The target is a TF-B3 domain-containing protein from Liquidambar formosana, possibly just one domain of it. Its site combines a helical surface rich in acidic side chains with neighbouring strands and loops, and the binder is an 87-residue miniprotein.

Target sequence: MAAFDLNSYPWAIRKQLTASDVNGSSRLLLPTESVEDHVLTYFDQLRIAEIESKRGARVVVRDVDTNSEHHLTFKRWPSTNSYVLINNWKHDFVRRKNLRQGDEILLLWNRSESAFYFSALLHHAAAI

Starting binder: DILLFLKRFRLRLRRFMYENIREFKKRLRAAAGIDGDDDDEDDDEEVKKDPAFQAMLRRNFKAFKRKHADVYNNPPLFSLFLRLYGQ

Backbone model:
């Protein structure tokens, strides 16, 4: 198994988990401008229309910490006009990785694999 | 890369429109005493025709144009944007 240097990845999206990301619905709320700049800018119009549809777009999220693949839905959430990962976020990430409010997560859209890369190894207490 | 820059601008413009529609509907619901958010976008095209919405949009667009003056005050760049996305 190859060890990856997390600092060498171009992690474009960093977020400290809120209470609603871990205790609420099964959804991760993503920073809108970061998603526009680092994810949507690489999608064609059909893919963007799918993300903006009621169904959303099925995506792969690869957890680099555990070398595992997970299938979630990526969509625009109209009421907040923001982007989310839903359907299996709580089961596959919050519960499986014991994620808590204040934990920092990292996301990257990998263009060559057409998948998100995810890491949560950097704890908020270690961010200093 | 000018094409990447214009695609990001288009995403900003799309978000600006969504935000204005959402805010207008929020005002209408508050005026009617209706609680909660509305995720239904089926009436968005009708909202765009509402003169009160159009007036709100014009006021908010002044700030948007200033923020994106690098596009709006560059006629060749704005022309290119319209050719790529103006349909």
């Amino acid at each position: 198994m190859a060890a990856f240097d997390l600092n060498s990845y171009p992690w474009a999206i960093r977020k400290q988990l809120t209470a609603s990301d871990v205790n609420g619905s099964s959804r991760l709320l993503l920073p809108t401008e970061s998603v526009e700049d680092h994810v949507l800018t690489y999608f064609d119009q059909l893919r963007i229309a799918e993300i903006e549809s009621k169904r959303g777009a099925r995506v792969v999220v690869r957890d680099v910490d555990t070398n595992s693949e997970h299938h979630l839905t990526f969509k625009r959430w109209p009421s907040t006009n923001s982007y989310v990962l839903i359907n299996n976020w709580k089961h596959d990430f919050v519960r499986r990785k014991n994620l808590r409010q204040g934990d920092e997560i990292l996301l990257l859209w990998n263009r060559s694999e057409s998948a998100f890369y995810f890491s949560a190894l950097l704890h908020h207490a270690a961010a200093i | 890369d000018i094409l990447l820059f214009l695609k990001r601008f288009r995403l900003r413009l799309r978000r600006f429109m969504y935000e204005n529609i959402r805010e207008f509907k929020k005002r209408l619901r508050a005026a009617a005493g209706i609680d909660g958010d509305d995720d239904d976008e089926d009436d968005d095209e009708e909202v765009k025709k509402d003169p009160a919405f159009q007036a709100m949009l014009r006021r908010n667009f002044k700030a948007f144009k200033r923020k994106h003056a690098d596009v709006y005050n560059n006629p060749p760049l704005f022309s290119l944007f319209l050719r790529l996305y103006g349909q």

All structures here are computed, and every binding outcome is a prediction drawn from a modelled interface rather than a measurement. Each mutant is built on and compared with the reference, the best design so far. Mutations are always in the binder.

## Mutant 1: D39W

Asp39, in a binder loop, hydrogen-bonds to the target's Ser79, including its backbone. Is predicted binding diminished in the D39W mutant?

Yes, it is diminished, and the starting design remains the reference. The model cannot place the mutant confidently. Tryptophan cannot accept hydrogen bonds as aspartate does, which may matter while the loop is held this way.

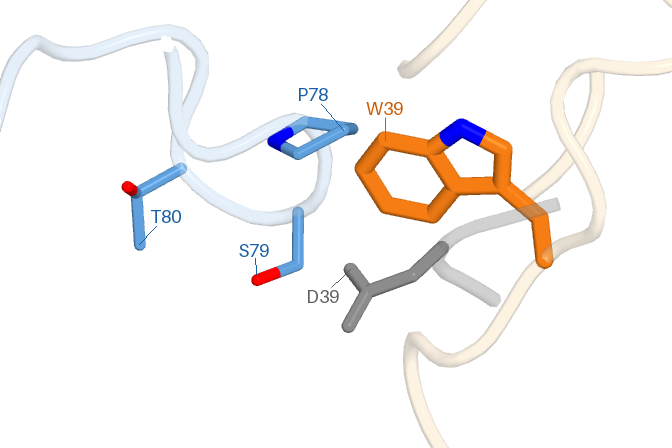
D39W is overlaid on the earlier pose near target Pro78, Ser79 and Thr80, with the old side chain gray, the new one orange and target residues blue. These views use one predicted model apiece and draw its polar contacts as dashes; the description keeps to bonds found in a majority of the models.

## Mutant 2: R10Y

Arg10, in the binder's first helix, only grazes the target's Gln45. Is the R10Y mutant expected to bind worse?

No, far better, and it becomes the reference. Tyr10 also just grazes Gln45, but binder Arg8 gains a salt bridge to target Asp37, while Glu19 and the backbone of Arg15 gain hydrogen bonds to target Asn81. The benefit may be indirect, through a better-seated helix.

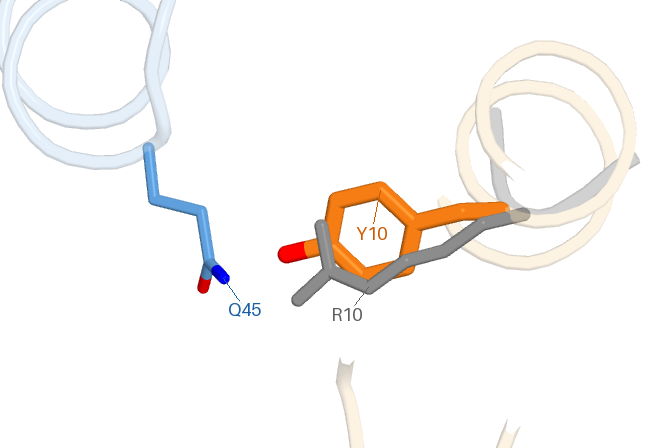
R10Y is shown beside target Gln45.

## Mutant 3: Y18W

Tyr18, further along that helix, hydrogen-bonds to the target's Glu52 and lies against both Glu52 and Arg76. Is Y18W a predicted upgrade for binding?

No, it is a downgrade and is dropped. Trp18 keeps the packing and reaches target Asn81, but loses the Glu52 hydrogen bond. The polar links gained with R10Y also disappear, suggesting that the larger ring shifts the helix in this setting.

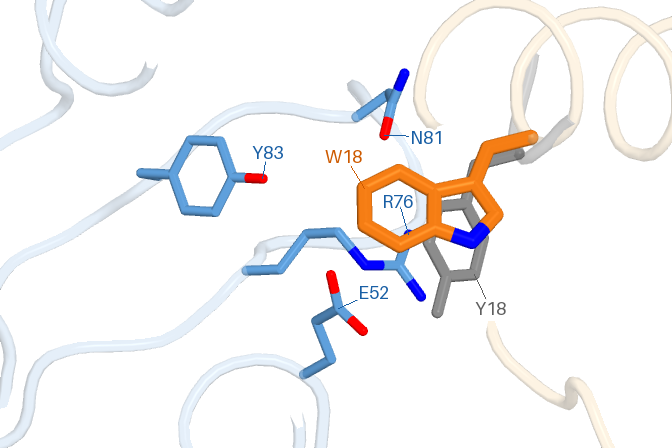
Y18W is shown among target Glu52, Arg76, Asn81 and Tyr83.

## Mutant 4: L3E and D42Y

Leu3, in the first helix, has no lasting target contact, while the loop residue Asp42 forms a salt bridge with the target's Lys54. Are L3E and D42Y likely to make the binder stickier?

Yes, it is predicted to be stickier, and both mutations enter the reference. Neither new residue steadily touches the target, and binder Asp39 trades its hydrogen bonds to target Ser79 for packing against Pro78. These contacts do not explain the gain, and neither mutation can be credited alone.

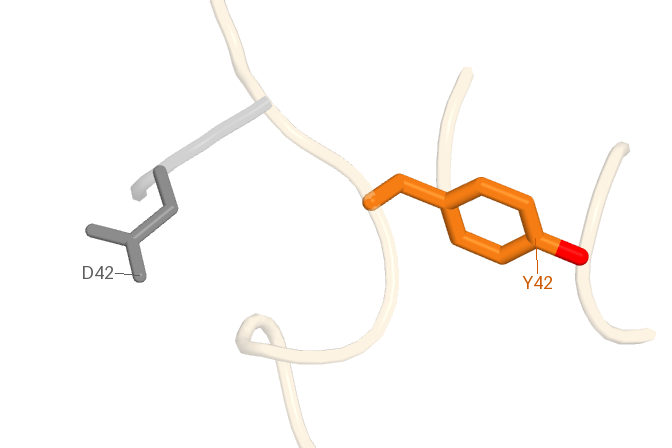
D42Y is shown with the old binder overlaid on the new pose and no target residue near enough to draw.

## Mutant 5: L4Y and L11R

In the first helix, Leu4 rests on the target's Thr41, and Leu11 on its Glu36 and Leu40. If L4Y and L11R were the only differences from the reference, would predicted binding stay the same?

No, it would fall sharply, so the pair is discarded. No reliable pose emerges. A charge pressed against target Leu40 could be costly, though the bulkier Tyr4 may also contribute.

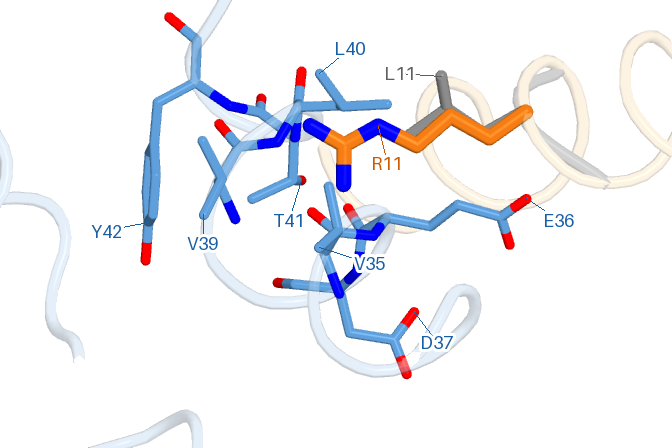
L11R is overlaid on the earlier pose near target Glu36, Leu40 and Thr41.

## Mutant 6: E19M

Glu19, in the first helix, hydrogen-bonds to the target's Asn81. Is modelled binding diminished in the E19M mutant?

Yes, greatly, and the reference stands. Met19 merely leans on Asn81. Despite some added packing elsewhere, binder Arg15 loses its backbone bond to Asn81, and Tyr18 lets go of target Glu52. Position 19 seems to need a good hydrogen-bond acceptor.

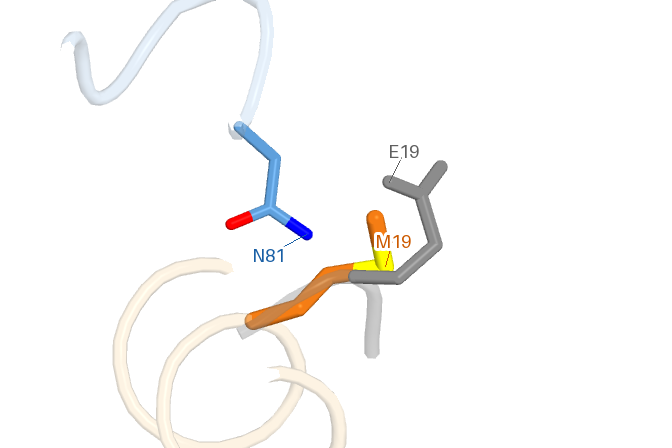
E19M is shown beside target Asn81.

## Mutant 7: E19D

E19D shortens the same side chain that bonds to target Asn81, keeping its charge. Is this mutant expected to bind worse?

No, about equally, so the reference keeps Glu19. Asp19 still hydrogen-bonds to Asn81, suggesting that the carboxylate matters more than its reach.

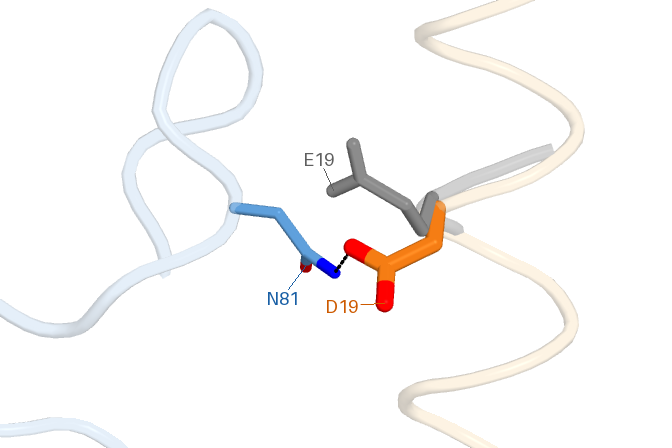
E19D is shown beside target Asn81.

## Mutant 8: E19K

E19K reverses the charge of the binder's Glu19, the partner of target Asn81. Is it a predicted upgrade over the reference?

No, it is a steep downgrade and is not kept. Lys19 hardly reaches Asn81, and the binder loses packing on target Pro78 and Thr80, although its Asp40 gains a salt bridge to target Lys54. Lysine, like methionine, probably falls short because it cannot replace the carboxylate as an acceptor.

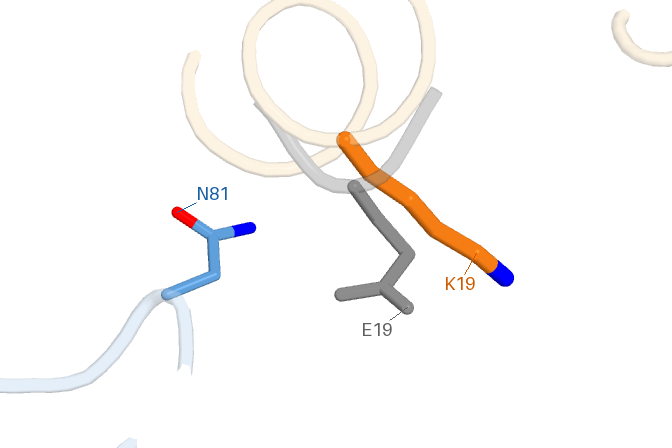
E19K is shown beside target Asn81.

## Mutant 9: R22E

Arg22, in the first helix, hydrogen-bonds to the backbone of the target's Ser79 and lies against Ser79 and Thr80. Is R22E likely to make the binder stickier?

No, it is predicted to be much less sticky and is set aside. Glu22 touches target Pro78 instead, and binder Glu19 loses its bond to target Asn81. Arginine can donate a hydrogen bond to a backbone carbonyl and glutamate cannot, which plausibly loosens the hold on this loop.

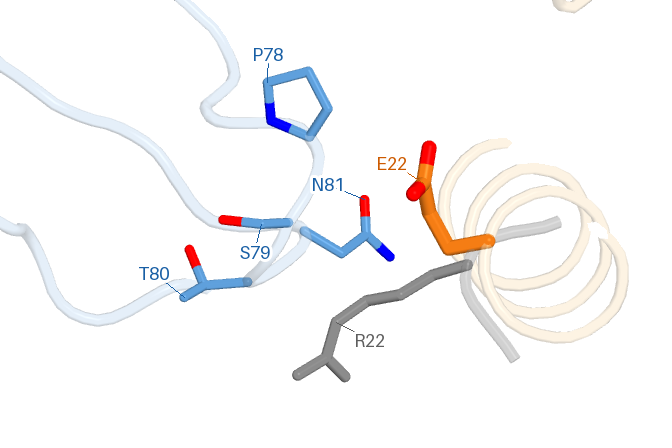
R22E is shown near target Pro78, Ser79, Thr80 and Asn81.

## Mutant 10: E19D, Y72F and Y85F

Glu19 bonds to the target's Asn81, Tyr72 in the third helix has no stable target contact, and Tyr85 in the fourth brushes target Gln45. With only E19D, Y72F and Y85F changed, would predicted binding stay the same?

Yes, roughly, and the reference is unchanged. Each new residue behaves like the old, though binder Arg15 slips off target Thr32. The two tyrosine hydroxyls appear dispensable.

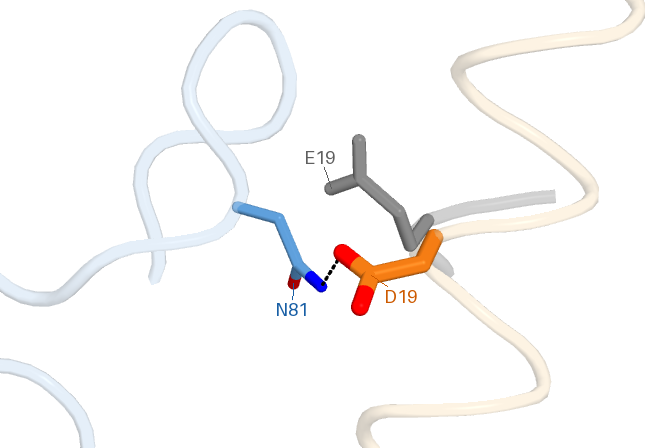
E19D, one of this mutant's mutations, is shown with target Asn81.

## Mutant 11: Y18R, D50N and D70N

Tyr18 bonds to the target's Glu52 and rests on it and Arg76, while Asp50 in a loop and Asp70 in the third helix make no steady target contact. Is computed binding diminished by Y18R, D50N and D70N?

Yes, severely, and none is retained. Arg18 forms a salt bridge with Glu52 and hydrogen bonds to target Asn81 and Tyr83, but sits close to the positive Arg76. Repulsion may outweigh the new bonds, although the two asparagines cannot be ruled out.

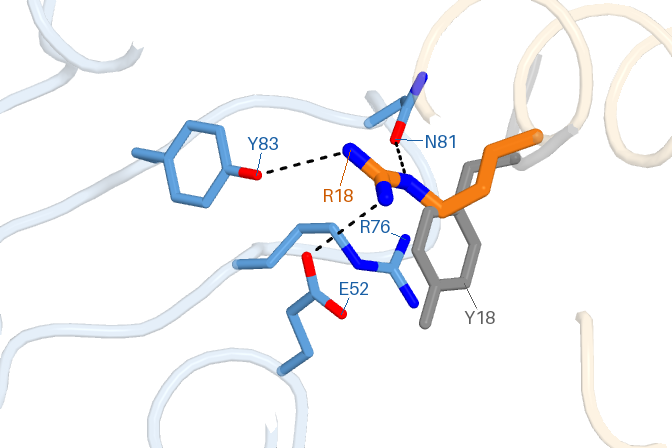
Y18R is shown among target Glu52, Arg76, Asn81 and Tyr83.

## Mutant 12: Y18W, E19D and D39W

Tyr18 sits against the target's Glu52 and Arg76, Glu19 bonds to its Asn81, and Asp39 now rests on its Pro78. Is a mutant combining Y18W, E19D and D39W expected to bind worse?

No, better, and it becomes the reference. This time Trp18 hydrogen-bonds to Glu52 while keeping the packing. Asp19 holds Asn81, Trp39 lies against target Ser79, and Tyr10 settles onto target Gln45.

None of these mutations helped alone, so context appears to matter. The shorter Asp19 may accommodate the larger ring beside it, and Asp39 had already lost its Ser79 hydrogen bonds, leaving less to sacrifice.

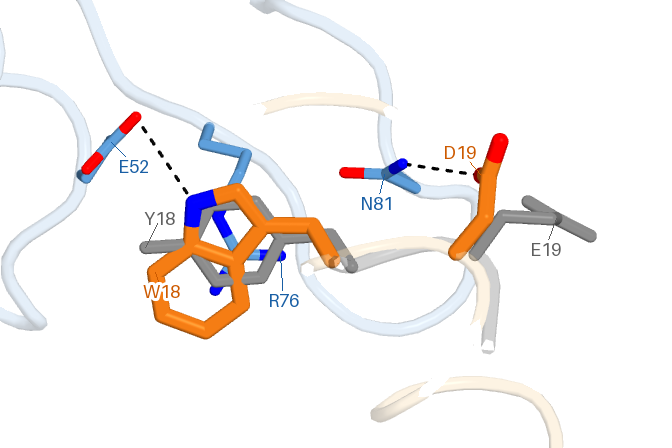
Y18W and E19D are shown with target Glu52, Arg76 and Asn81.

## Mutant 13: L11F, R14M and R15E

In the first helix, Leu11 contacts the target's Glu36 and Leu40, and Arg14 forms a salt bridge with its Glu52. Arg15 pairs with target Glu36, touches Thr32 and bonds to Asn81 through its own backbone. Are L11F, R14M and R15E together a predicted upgrade?

No, they are a major downgrade and are dropped. The modelled pose is uncertain. Removing both arginines and placing an acid near Glu36 probably spoils the charge match, and Phe11 may add crowding.

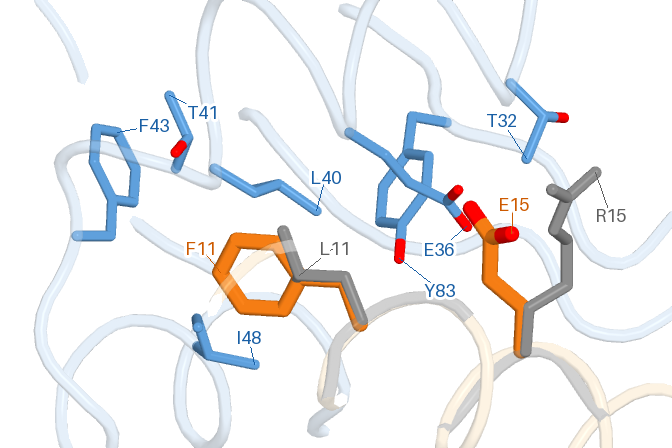
R15E and L11F are overlaid on the earlier pose near target Thr32, Glu36 and Leu40.

## Mutant 14: K7Q, R15K and L84S

Lys7, in the first helix, lies on the target's Thr41 and bonds to its Phe43 backbone. Arg15 engages target Thr32, Glu36 and Asn81, and the backbone of Leu84, in the fourth helix, bonds to target Gln45. Are K7Q, R15K and L84S likely to make the binder stickier?

No, predicted stickiness drops greatly, and the reference stays. Gln7 keeps the old contacts and adds a bond to the target's Leu40 backbone, and Ser84 still holds Gln45. Lys15 retains only Thr32, making it the likeliest cause, though it is not tested alone.

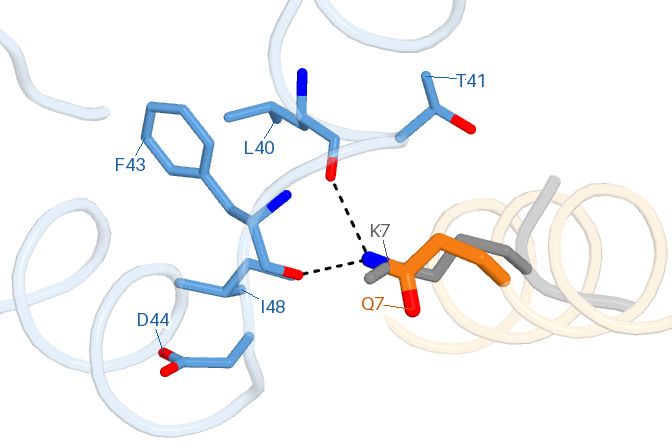
K7Q is shown near target Leu40, Thr41 and Phe43.

## Mutant 15: Y10F and R14A

Tyr10 rests on the target's Gln45, and Arg14 pairs with its Glu52. If Y10F and R14A were the only changes, would predicted binding stay the same?

No, it would decrease greatly, and neither is kept. The model finds no convincing placement. Losing the salt bridge is a plausible cause, but the missing tyrosine hydroxyl could also count.

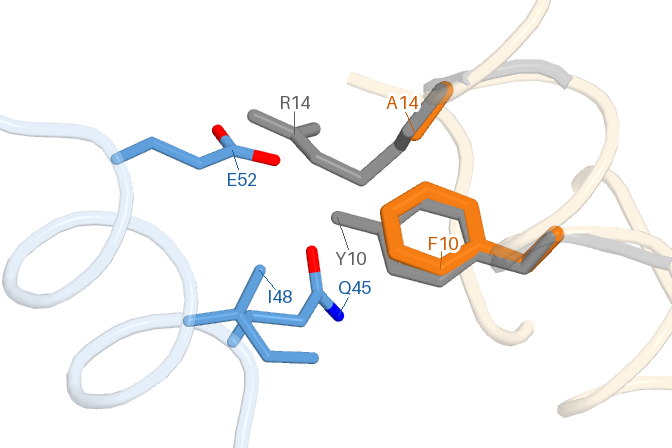
Y10F and R14A are overlaid on the earlier pose near target Gln45, Ile48 and Glu52.

## Mutant 16: R8Y

Arg8, in the first helix, lies against the target's Asp37 and forms a salt bridge with it. Is predicted binding diminished in the R8Y mutant?

Yes, strongly, so Arg8 stays. Tyr8 touches target Asp37 and Thr41, but extra packing apparently cannot replace the charge pair.

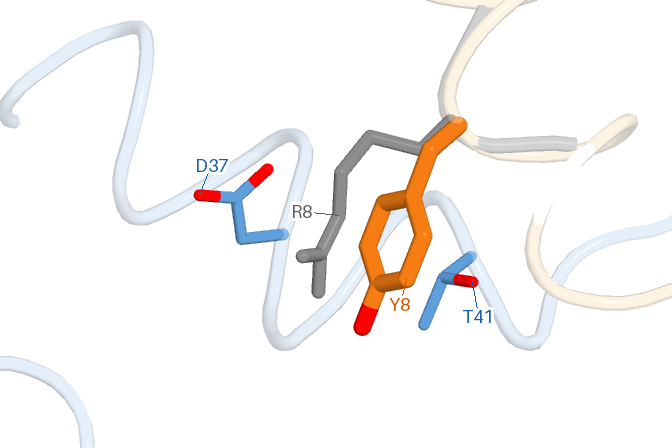
R8Y is shown beside target Asp37 and Thr41.

## Mutant 17: R12H, D37E and Y85L

Arg12, in the first helix, forms salt bridges with the target's Glu33, Glu36 and Asp37. The binder's own Asp37, in a loop, hydrogen-bonds to target Trp77 and Ser79, and Tyr85 rests on target Gln45. Is the mutant with R12H, D37E and Y85L expected to bind worse?

Yes, far worse, and it is discarded. No dependable pose is found. Histidine, shorter and mostly neutral, probably cannot serve this acidic cluster, although the other mutations may share the blame.

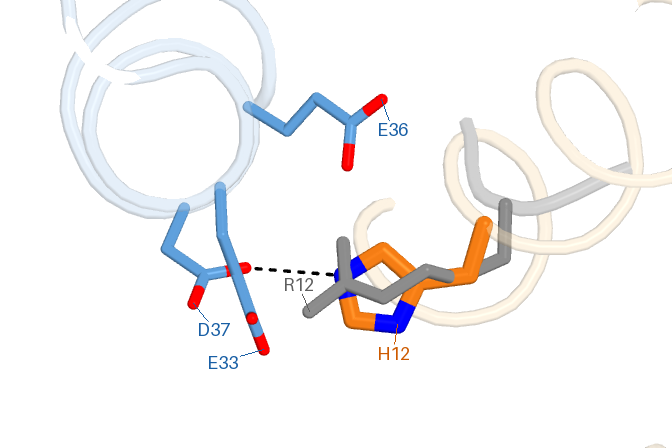
R12H is shown near target Glu33, Glu36 and Asp37.

## Mutant 18: L84M and Y85I

Leu84 bonds through its backbone to the target's Gln45, and Tyr85 lies against the same residue. Are L84M and Y85I a predicted upgrade?

No, they are a sideways move, and the reference holds. Met84 keeps the backbone bond, while Ile85 only skims Gln45. Side-chain identity seems to matter little at this edge.

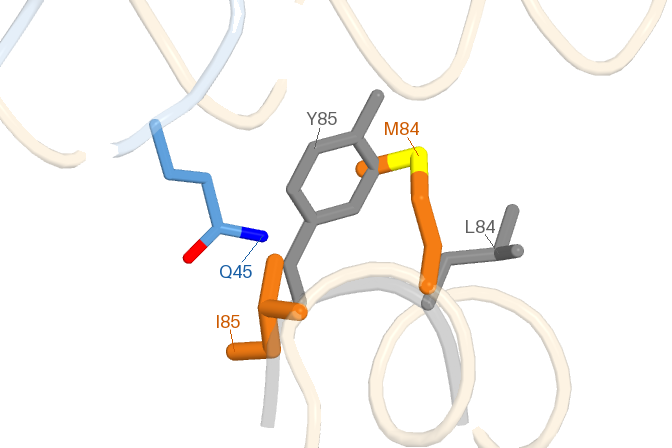
L84M and Y85I are shown beside target Gln45.

## What the target wants

The best design is mutant 12, carrying L3E, R10Y, Y18W, E19D, D39W and D42Y. It has a confidently modelled interface and is predicted to bind far better than the start.

Final binder: DIELFLKRFYLRLRRFMWDNIREFKKRLRAAAGIDGDDWDEYDDEEVKKDPAFQAMLRRNFKAFKRKHADVYNNPPLFSLFLRLYGQ

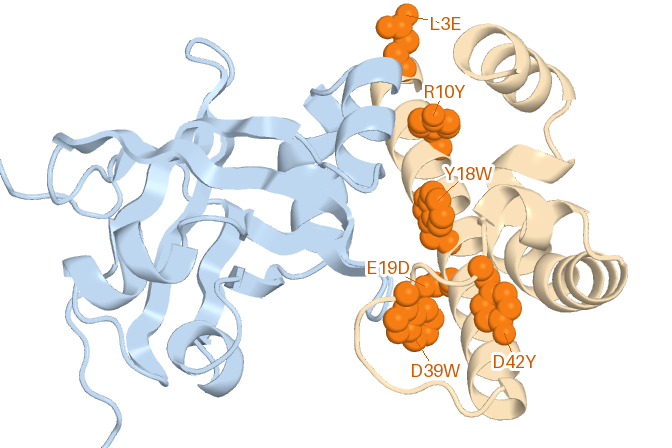
The final complex shows the target in pale blue, the binder in pale orange and the side chains that differ from the start as orange spheres.

The predictions favor a first helix that presents Arg8, Arg12, Arg14 and Arg15 to the target's acidic Glu33, Glu36, Asp37 and Glu52, with Leu11 against target Leu40. Only Arg8 is tested alone among these. Nearby, tyrosine is preferred to arginine at binder position 10.

Further along, they favor an aromatic residue at 18 that can hydrogen-bond to target Glu52, a carboxylate at 19 for target Asn81, and Arg22 for the target's Ser79 backbone. Tryptophans at 18 and 39 help only in the combination with Asp19, while positions 84 and 85 tolerate some hydrophobic swaps.

The predictions argue against replacing the interface arginines, putting methionine or lysine at 19, and probably placing a positive charge against target Leu40 or Arg76. Added packing generally fails to make up for a lost salt bridge or hydrogen bond along the first helix.